Researcher: The target is the CRISPR type III-B/RAMP module-associated protein Cmr5, from Bacillaceae.

Target sequence: MKSLDAHYANIALQSIQELEKSDEAFKTSFGSLCHQFPSMVRLNGLRLTVAFYESKKENTAHARYLAGLKAALGVSISANDIPERGAEYRRMTEQALRASIWFKRYAEAILKCSPTSEPVREGDV

Starting nanobody, numbered sequentially along the chain: QVQLQESGGGLVQAGGSLRLSCAASERTFLILIMGWFRQGPGKEREFAAAIAWFDGNTYYADSVKGRFTISRDNDKNTVYLQMNSLKPDDTAVYYCAASPRYGRDGYDDESRYSYWGQGTQVTVSS

Folding the sequences together gives this model.
Amino acid sequence: MKSLDAHYANIALQSIQELEKSDEAFKTSFGSLCHQFPSMVRLNGLRLTVAFYESKKENTAHARYLAGLKAALGVSISANDIPERGAEYRRMTEQALRASIWFKRYAEAILKCSPTSEPVREGDV
Amino acid sequence: QVQLQESGGGLVQAGGSLRLSCAASERTFLILIMGWFRQGPGKEREFAAAIAWFDGNTYYADSVKGRFTISRDNDKNTVYLQMNSLKPDDTAVYYCAASPRYGRDGYDDESRYSYWGQGTQVTVSS
């Protein structure tokens, strides 16, 4: 497990680098999601945050974020599959937070997104 | 690298139908758009159809609109091209392509597609 952060960083880097040539509106929206996800997990918990992103699955930015996170964690991350409580829930939450921090950092570095960037409306991307 | 493998090509009489498949593997979380391009004898490669991977929006070249239908199965990481009412002019090598870039336009722009299959031959006899 000593390579978990290296693995998360590698997947987040791959995910973010490929988006660099996307439209500016999409990059701004995706970067905002990268900034918001870890804060939402800390405030509302992993299950509710994932459920919220899943409710937006027809929005490409939300769906892409979850796809990247799933790739980093190596397992399905669906609200229905997240443990209800206990040690497994806490472990999954910590892993999701650790992975999401790498997405946030690379969004700042590569997509040049600020924490206050406004998300793009679904129809604009 | 995203890997793409086409299948389903072959020989068919004019008026017939074929269904092409393209299975994606390796780092498929990178895919935002899947498309089909084709290259007929002595012609430049041209756009046929594309689908936005997550929202399902579809785009077609005018030459195939109404005859071809693109669809996807996200669980299998596969896109399909259903080709109906085939004409001899549809004879071409059909290439599956994938783009990791998102934008509101440019679905027909070959240069936005970073990953390509080897192609599958479709021959429509008169």
């Amino acid at each position: 497990m000593k390579s978990l952060d290296a693995h998360y960083a590698n997947i987040a880097l791959q995910s973010i680098q490929e988006l660099e040539k996307s439209d500016e509106a999409f990059k701004t929206s995706f970067g905002s999601l990268c900034h918001q996800f870890p804060s939402m997990v800390r405030l509302n918990g992993l299950r509710l945050t994932v459920a919220f992103y899943e409710s937006k699955k027809e929005n490409t930015a939300h769906a892409r974020y979850l796809a990247g996170l799933k790739a980093a964690l190596g397992v399905s991350i669906s609200a229905n599959d997240i443990p209800e409580r206990g040690a497994e829930y806490r472990r999954m939450t910590e892993q999701a937070l650790r992975a999401s921090i790498w997405f946030k950092r690379y969004a700042e570095a590569i997509l040049k997104c600020s924490p206050t960037s406004e998300p793009v409306r679904e129809g604009d991307v | 690298q995203v890997q793409l493998q086409e299948s389903g090509g072959g020989l068919v009489q004019a008026g017939g139908s074929l269904r092409l498949s393209c299975a994606a593997s390796e780092r498929t979380f990178l895919i935002l758009i899947m498309g089909w391009f084709r290259q007929g004898p002595g012609k430049e490669r041209e756009f046929a159809a594309a689908i936005a991977w997550f929202d399902g929006n579809t785009y077609y070249a005018d030459s195939v609109k109404g005859r071809f239908t693109i669809s996807r199965d996200n669980d299998k990481n596969t896109v399909y091209l259903q080709m109906n009412s085939l004409k001899p002019d549809d004879t071409a090598v059909y290439y599956c392509a994938a783009s990791p870039r998102y934008g509101r336009d440019g679905y027909d722009d070959e240069s936005r597609y970073s990953y390509w299959g080897q192609g599958t031959q479709v021959t429509v006899s008169s």

Modeller: Every structure and binding effect discussed here is computed, not measured.

Researcher: What do the binder mutations F29I in CDR1, D55N in CDR2 and Y102F in CDR3 do together?

Modeller: They are predicted to diminish binding greatly. In the starting design, our baseline, F29 lies against target helix residues I11, S15, A67 and A71, D55 hydrogen-bonds to target T60, and Y102 contacts target S22, D23, F26, T60 and V125. The variant cannot be placed reliably, so it is unclear whether the lost ring, charge or hydroxyl matters most.

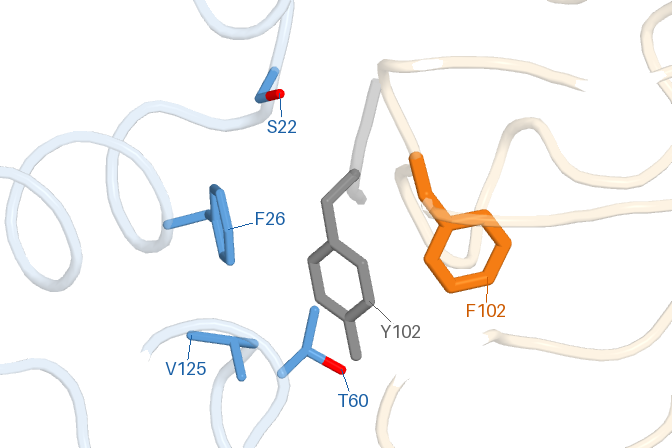
Y102F overlaid on the baseline pose near target S22, F26, T60 and V125, with the old side chain gray, the new one orange and target residues blue. Here and below, any dashes link polar atoms that lie close in one sampled model; only those that persist from model to model count as bonds in the text.

Researcher: How about F29Y with P100R and R101Y in CDR3?

Modeller: That is predicted to diminish binding. R100 adds a salt bridge to target E18, and Y101 removes a positive charge beside target K21. However, Y29 lacks phenylalanine's contacts with target I11 and S15, and binder R27 stops packing against target Q14. These losses may outweigh the better charge pairing.

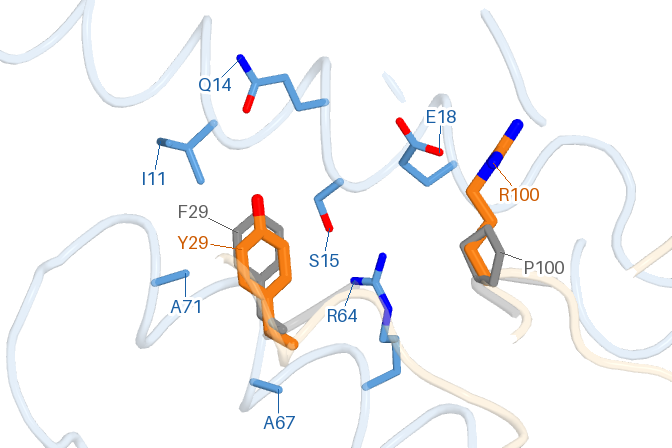
F29Y and P100R with target I11, S15, E18, R64, A67 and A71.

Researcher: And F54K in CDR2 with G103L in CDR3?

Modeller: Predicted binding diminishes sharply, and no dependable pose emerges. In the baseline, F54 rests on target A63 and R64, while G103 only grazes target D23. Lysine might be repelled by that arginine, or leucine might restrict the binder's loop.

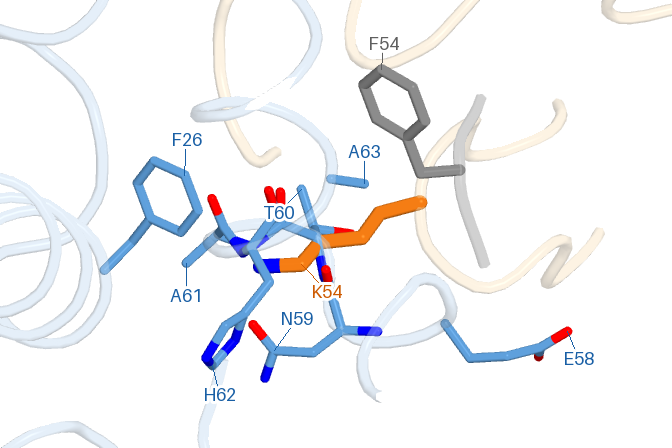
F54K overlaid on the baseline pose, near target F26, T60 and A63.

Researcher: What happens with L30F in CDR1, plus F54I and D55S?

Modeller: This variant is expected to diminish binding severely. It alters L30's packing partner role at target E18, removes the ring against target A63 and R64, and shortens the side chain that bonds to target T60. Its placement is too uncertain to show which matters.

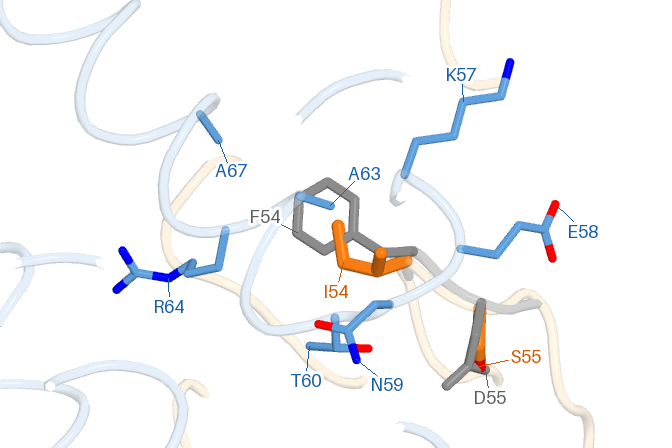
F54I and D55S overlaid on the baseline pose, near target T60, A63 and R64.

Researcher: What about F54Y with R101H?

Modeller: The pair is predicted to boost binding, and it becomes the baseline. Y54 keeps the ring against target A63 and R64 and also reaches T60. H101 still lies against target K21 and gains a hydrogen bond to the backbone of target E18. Being mostly neutral, histidine probably eases the repulsion between arginine and that lysine. Binder R112 also gains a bond to the backbone of target K21. Neither mutation can be credited alone.

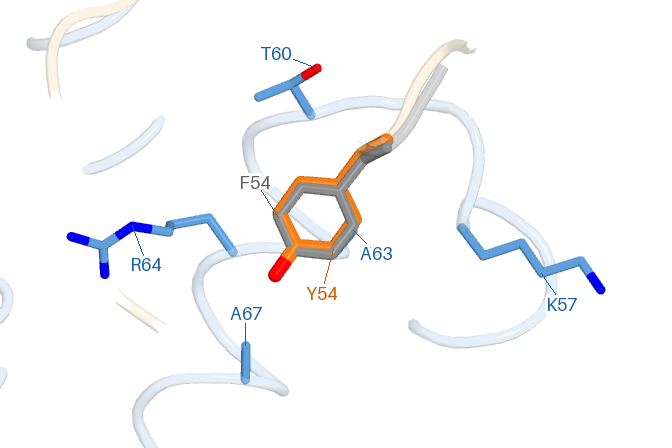
F54Y with target K57, T60, A63, R64 and A67.

Researcher: How do F29W, Y54L and the CDR3 mutation R104K fare?

Modeller: They diminish predicted binding. W29 fits against the same helices but loses the backbone hydrogen bond to target R64, and L54 gives up target T60. K104 makes a backbone hydrogen bond to target D23, which R104 only brushes, but that apparently does not compensate.

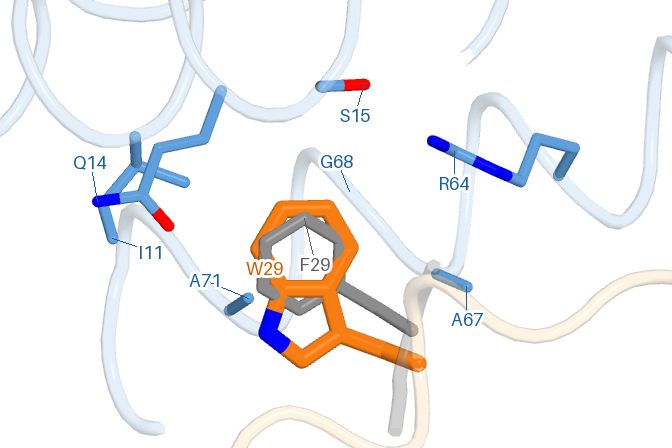
F29W with target I11, S15, R64, G68 and A71.

Researcher: And Y54M with Y102W?

Modeller: Computed binding is greatly diminished, with no trustworthy pose. Both baseline tyrosines touch target T60. Flexible methionine may replace a flat ring poorly, and tryptophan may be too bulky beside target F26.

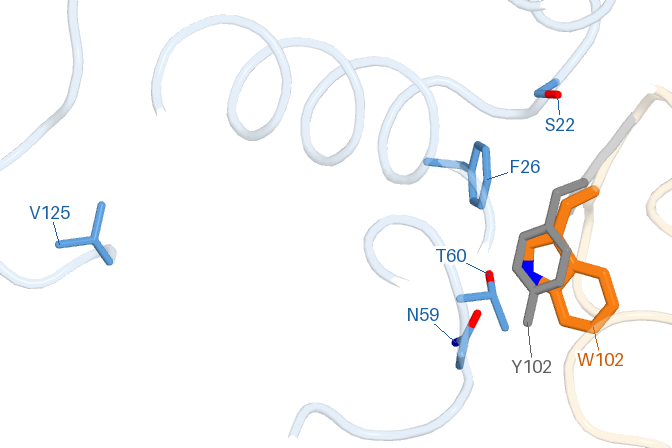
Y102W with target S22, F26, N59, T60 and V125.

Researcher: What does F29Y do alongside L30N?

Modeller: Predicted binding is about the same, so the baseline stays. N30 adds a hydrogen bond to target E18, but binder P100 and Y115 lose their contacts with it, and binder R27 loses its bond to target Q14. Y29 trades target I11, S15 and the bond to R64 for packing against R64 and G68, while binder L32 reaches target T60. Gains and losses seem to cancel.

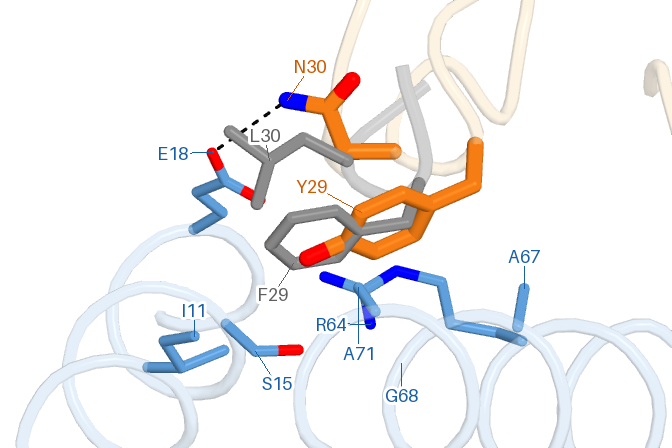
F29Y and L30N with target I11, S15, E18, R64 and G68.

Researcher: And F29Y with R104K and Y107F in CDR3?

Modeller: This combination is predicted to boost binding, and all three mutations enter the baseline. Y29 leaves target I11 and adds packing against R64 and G68, this time keeping S15 and the backbone bond to R64. K104 again bonds through its backbone to target D23. Binder position 107 has no lasting target contact with either side chain. Since F29Y and R104K also appear in variants that do not improve, the benefit may depend on the combination or on an indirect effect of F107.

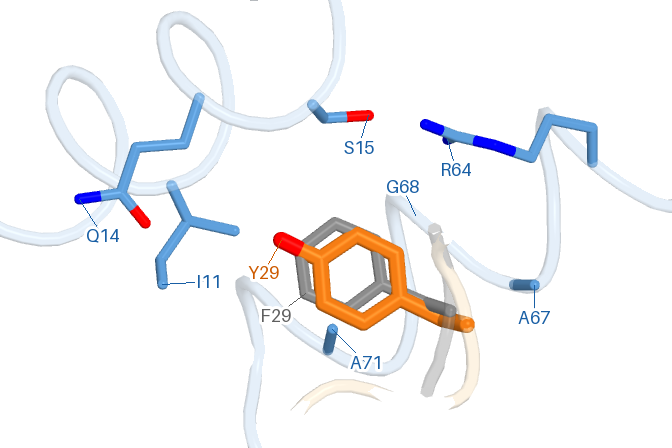
F29Y with target I11, S15, R64, A67, G68 and A71.

Researcher: What comes of L30Q, H101G and Y102I?

Modeller: Binding is expected to diminish steeply, and the binder has no reliable placement. Glycine removes the side chain lying against target K21, isoleucine replaces the ring against target F26 and T60, and glutamine changes the contact with target E18. Losing neighbouring rings could unsettle CDR3.

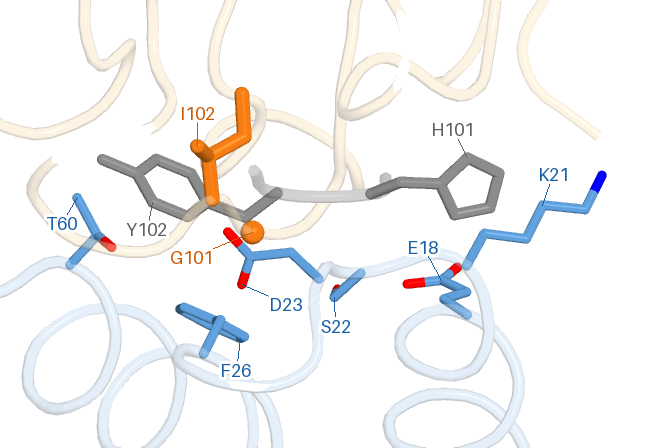
Y102I and H101G overlaid on the baseline region around target E18, K21, F26 and T60.

Researcher: How about L30W with Y115I in CDR3?

Modeller: They are predicted to diminish binding greatly. W30 touches target E18 as leucine does, gaining no partner for its bulk. Isoleucine cannot make Y115's hydrogen bond to that glutamate, and binder R27 loses its bond to target Q14. Binder D105 also comes close to target D23, a probably unfavorable meeting of negative charges.

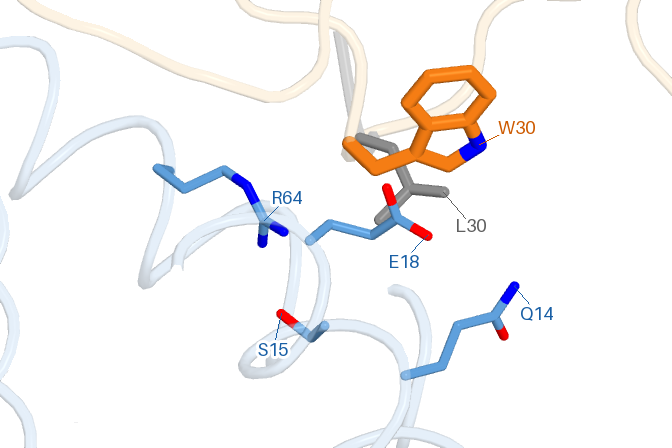
L30W with target Q14, S15, E18 and R64.

Researcher: And L32S in CDR1 with S114N in CDR3?

Modeller: Modelled binding is essentially unchanged, and neither is kept. S32 exchanges leucine's packing against target F26, T60 and R64 for a hydrogen bond to R64, and N114 gains one to target E18. Binder Y29 and L30 also gain hydrogen bonds while losing some of their old packing. The new polar contacts may roughly repay the lost nonpolar ones.

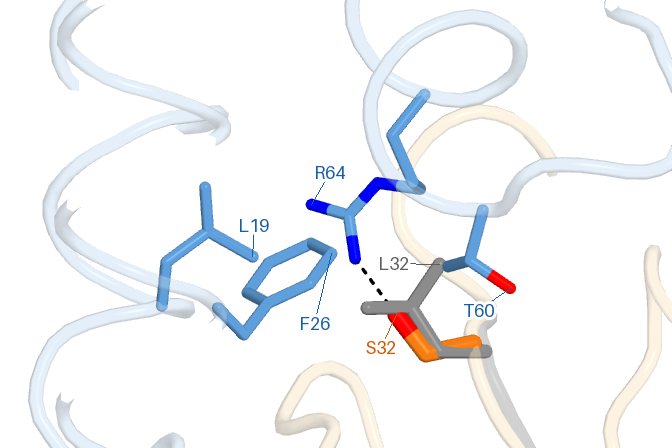
L32S with target L19, F26, T60 and R64.

Researcher: What about L32P with Y102G?

Modeller: That diminishes predicted binding heavily and leaves the pose unresolved. Both original side chains cover target F26 and T60. The replacements probably uncover that patch, and proline and glycine may also change the shapes of their loops.

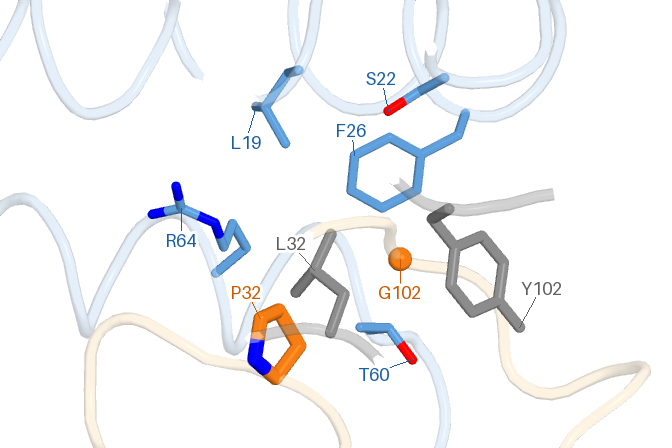
Y102G and L32P with target S22, F26, T60 and R64.

Researcher: What do G103I and Y115T do?

Modeller: They are predicted to diminish binding. I103 gains packing against target S22, where glycine only skims D23, and binder Y54 picks up target R64. But T115 loses the hydrogen bond to target E18, plausibly because threonine is too short. Giving up glycine's flexibility may also cost something.

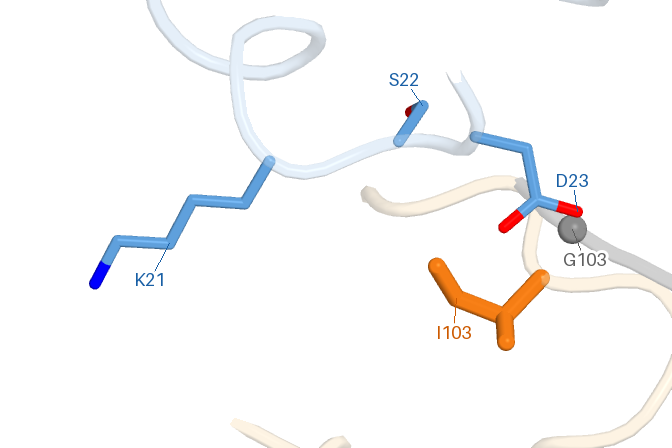
G103I with target K21, S22 and D23.

Researcher: And Y29F, Y54F and D55F?

Modeller: Expected binding diminishes by a large margin. F29 loses target R64 and G68, F54 loses target T60, and F55 lies against target E58 instead of bonding to T60. Binder H101 and Y115 also lose their bonds to target E18. Two mutations merely restore starting residues, which casts suspicion on D55F without isolating it.

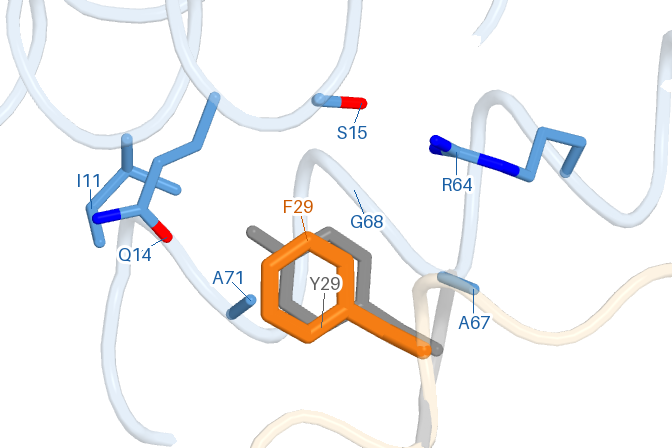
Y29F with target S15, R64, A67, G68 and A71.

Researcher: Which design comes out best overall?

Modeller: The one carrying F29Y, F54Y, R101H, R104K and Y107F. It is predicted to bind better than the start, with a confidently modelled interface.

Its sequence: QVQLQESGGGLVQAGGSLRLSCAASERTYLILIMGWFRQGPGKEREFAAAIAWYDGNTYYADSVKGRFTISRDNDKNTVYLQMNSLKPDDTAVYYCAASPHYGKDGFDDESRYSYWGQGTQVTVSS

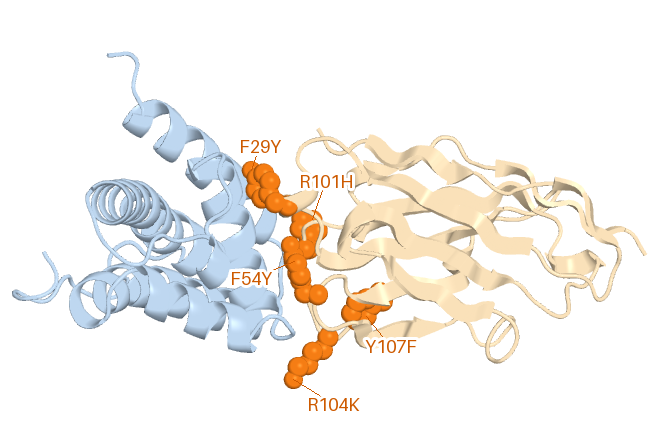
The whole final complex, with the target pale blue, the binder pale orange and side chains that differ from the start as orange spheres.

Researcher: So what does this target want from a binder?

Modeller: The predictions favor aromatic rings against its helices: binder Y29 on target S15, R64, A67, G68 and A71, binder Y54 on target T60 and A63, and binder Y102 on target F26 and T60, with its backbone bonded to the target's S22–D23 loop. Around these, they favor hydrogen bonds from binder R27 to target Q14, D55 to target T60, H101 and Y115 to target E18, and the K104 backbone to target D23. A mostly neutral histidine appears to suit the spot beside target K21. Binder positions 30 and 32 keep leucine, though small polar residues are tolerated in the combinations seen.

The predictions argue against replacing binder Y102, D55, G103 or Y115, putting a nonaromatic residue at 54, or adding a bulky ring at 30. Every variant combines mutations, so these preferences are inferences from recurring patterns.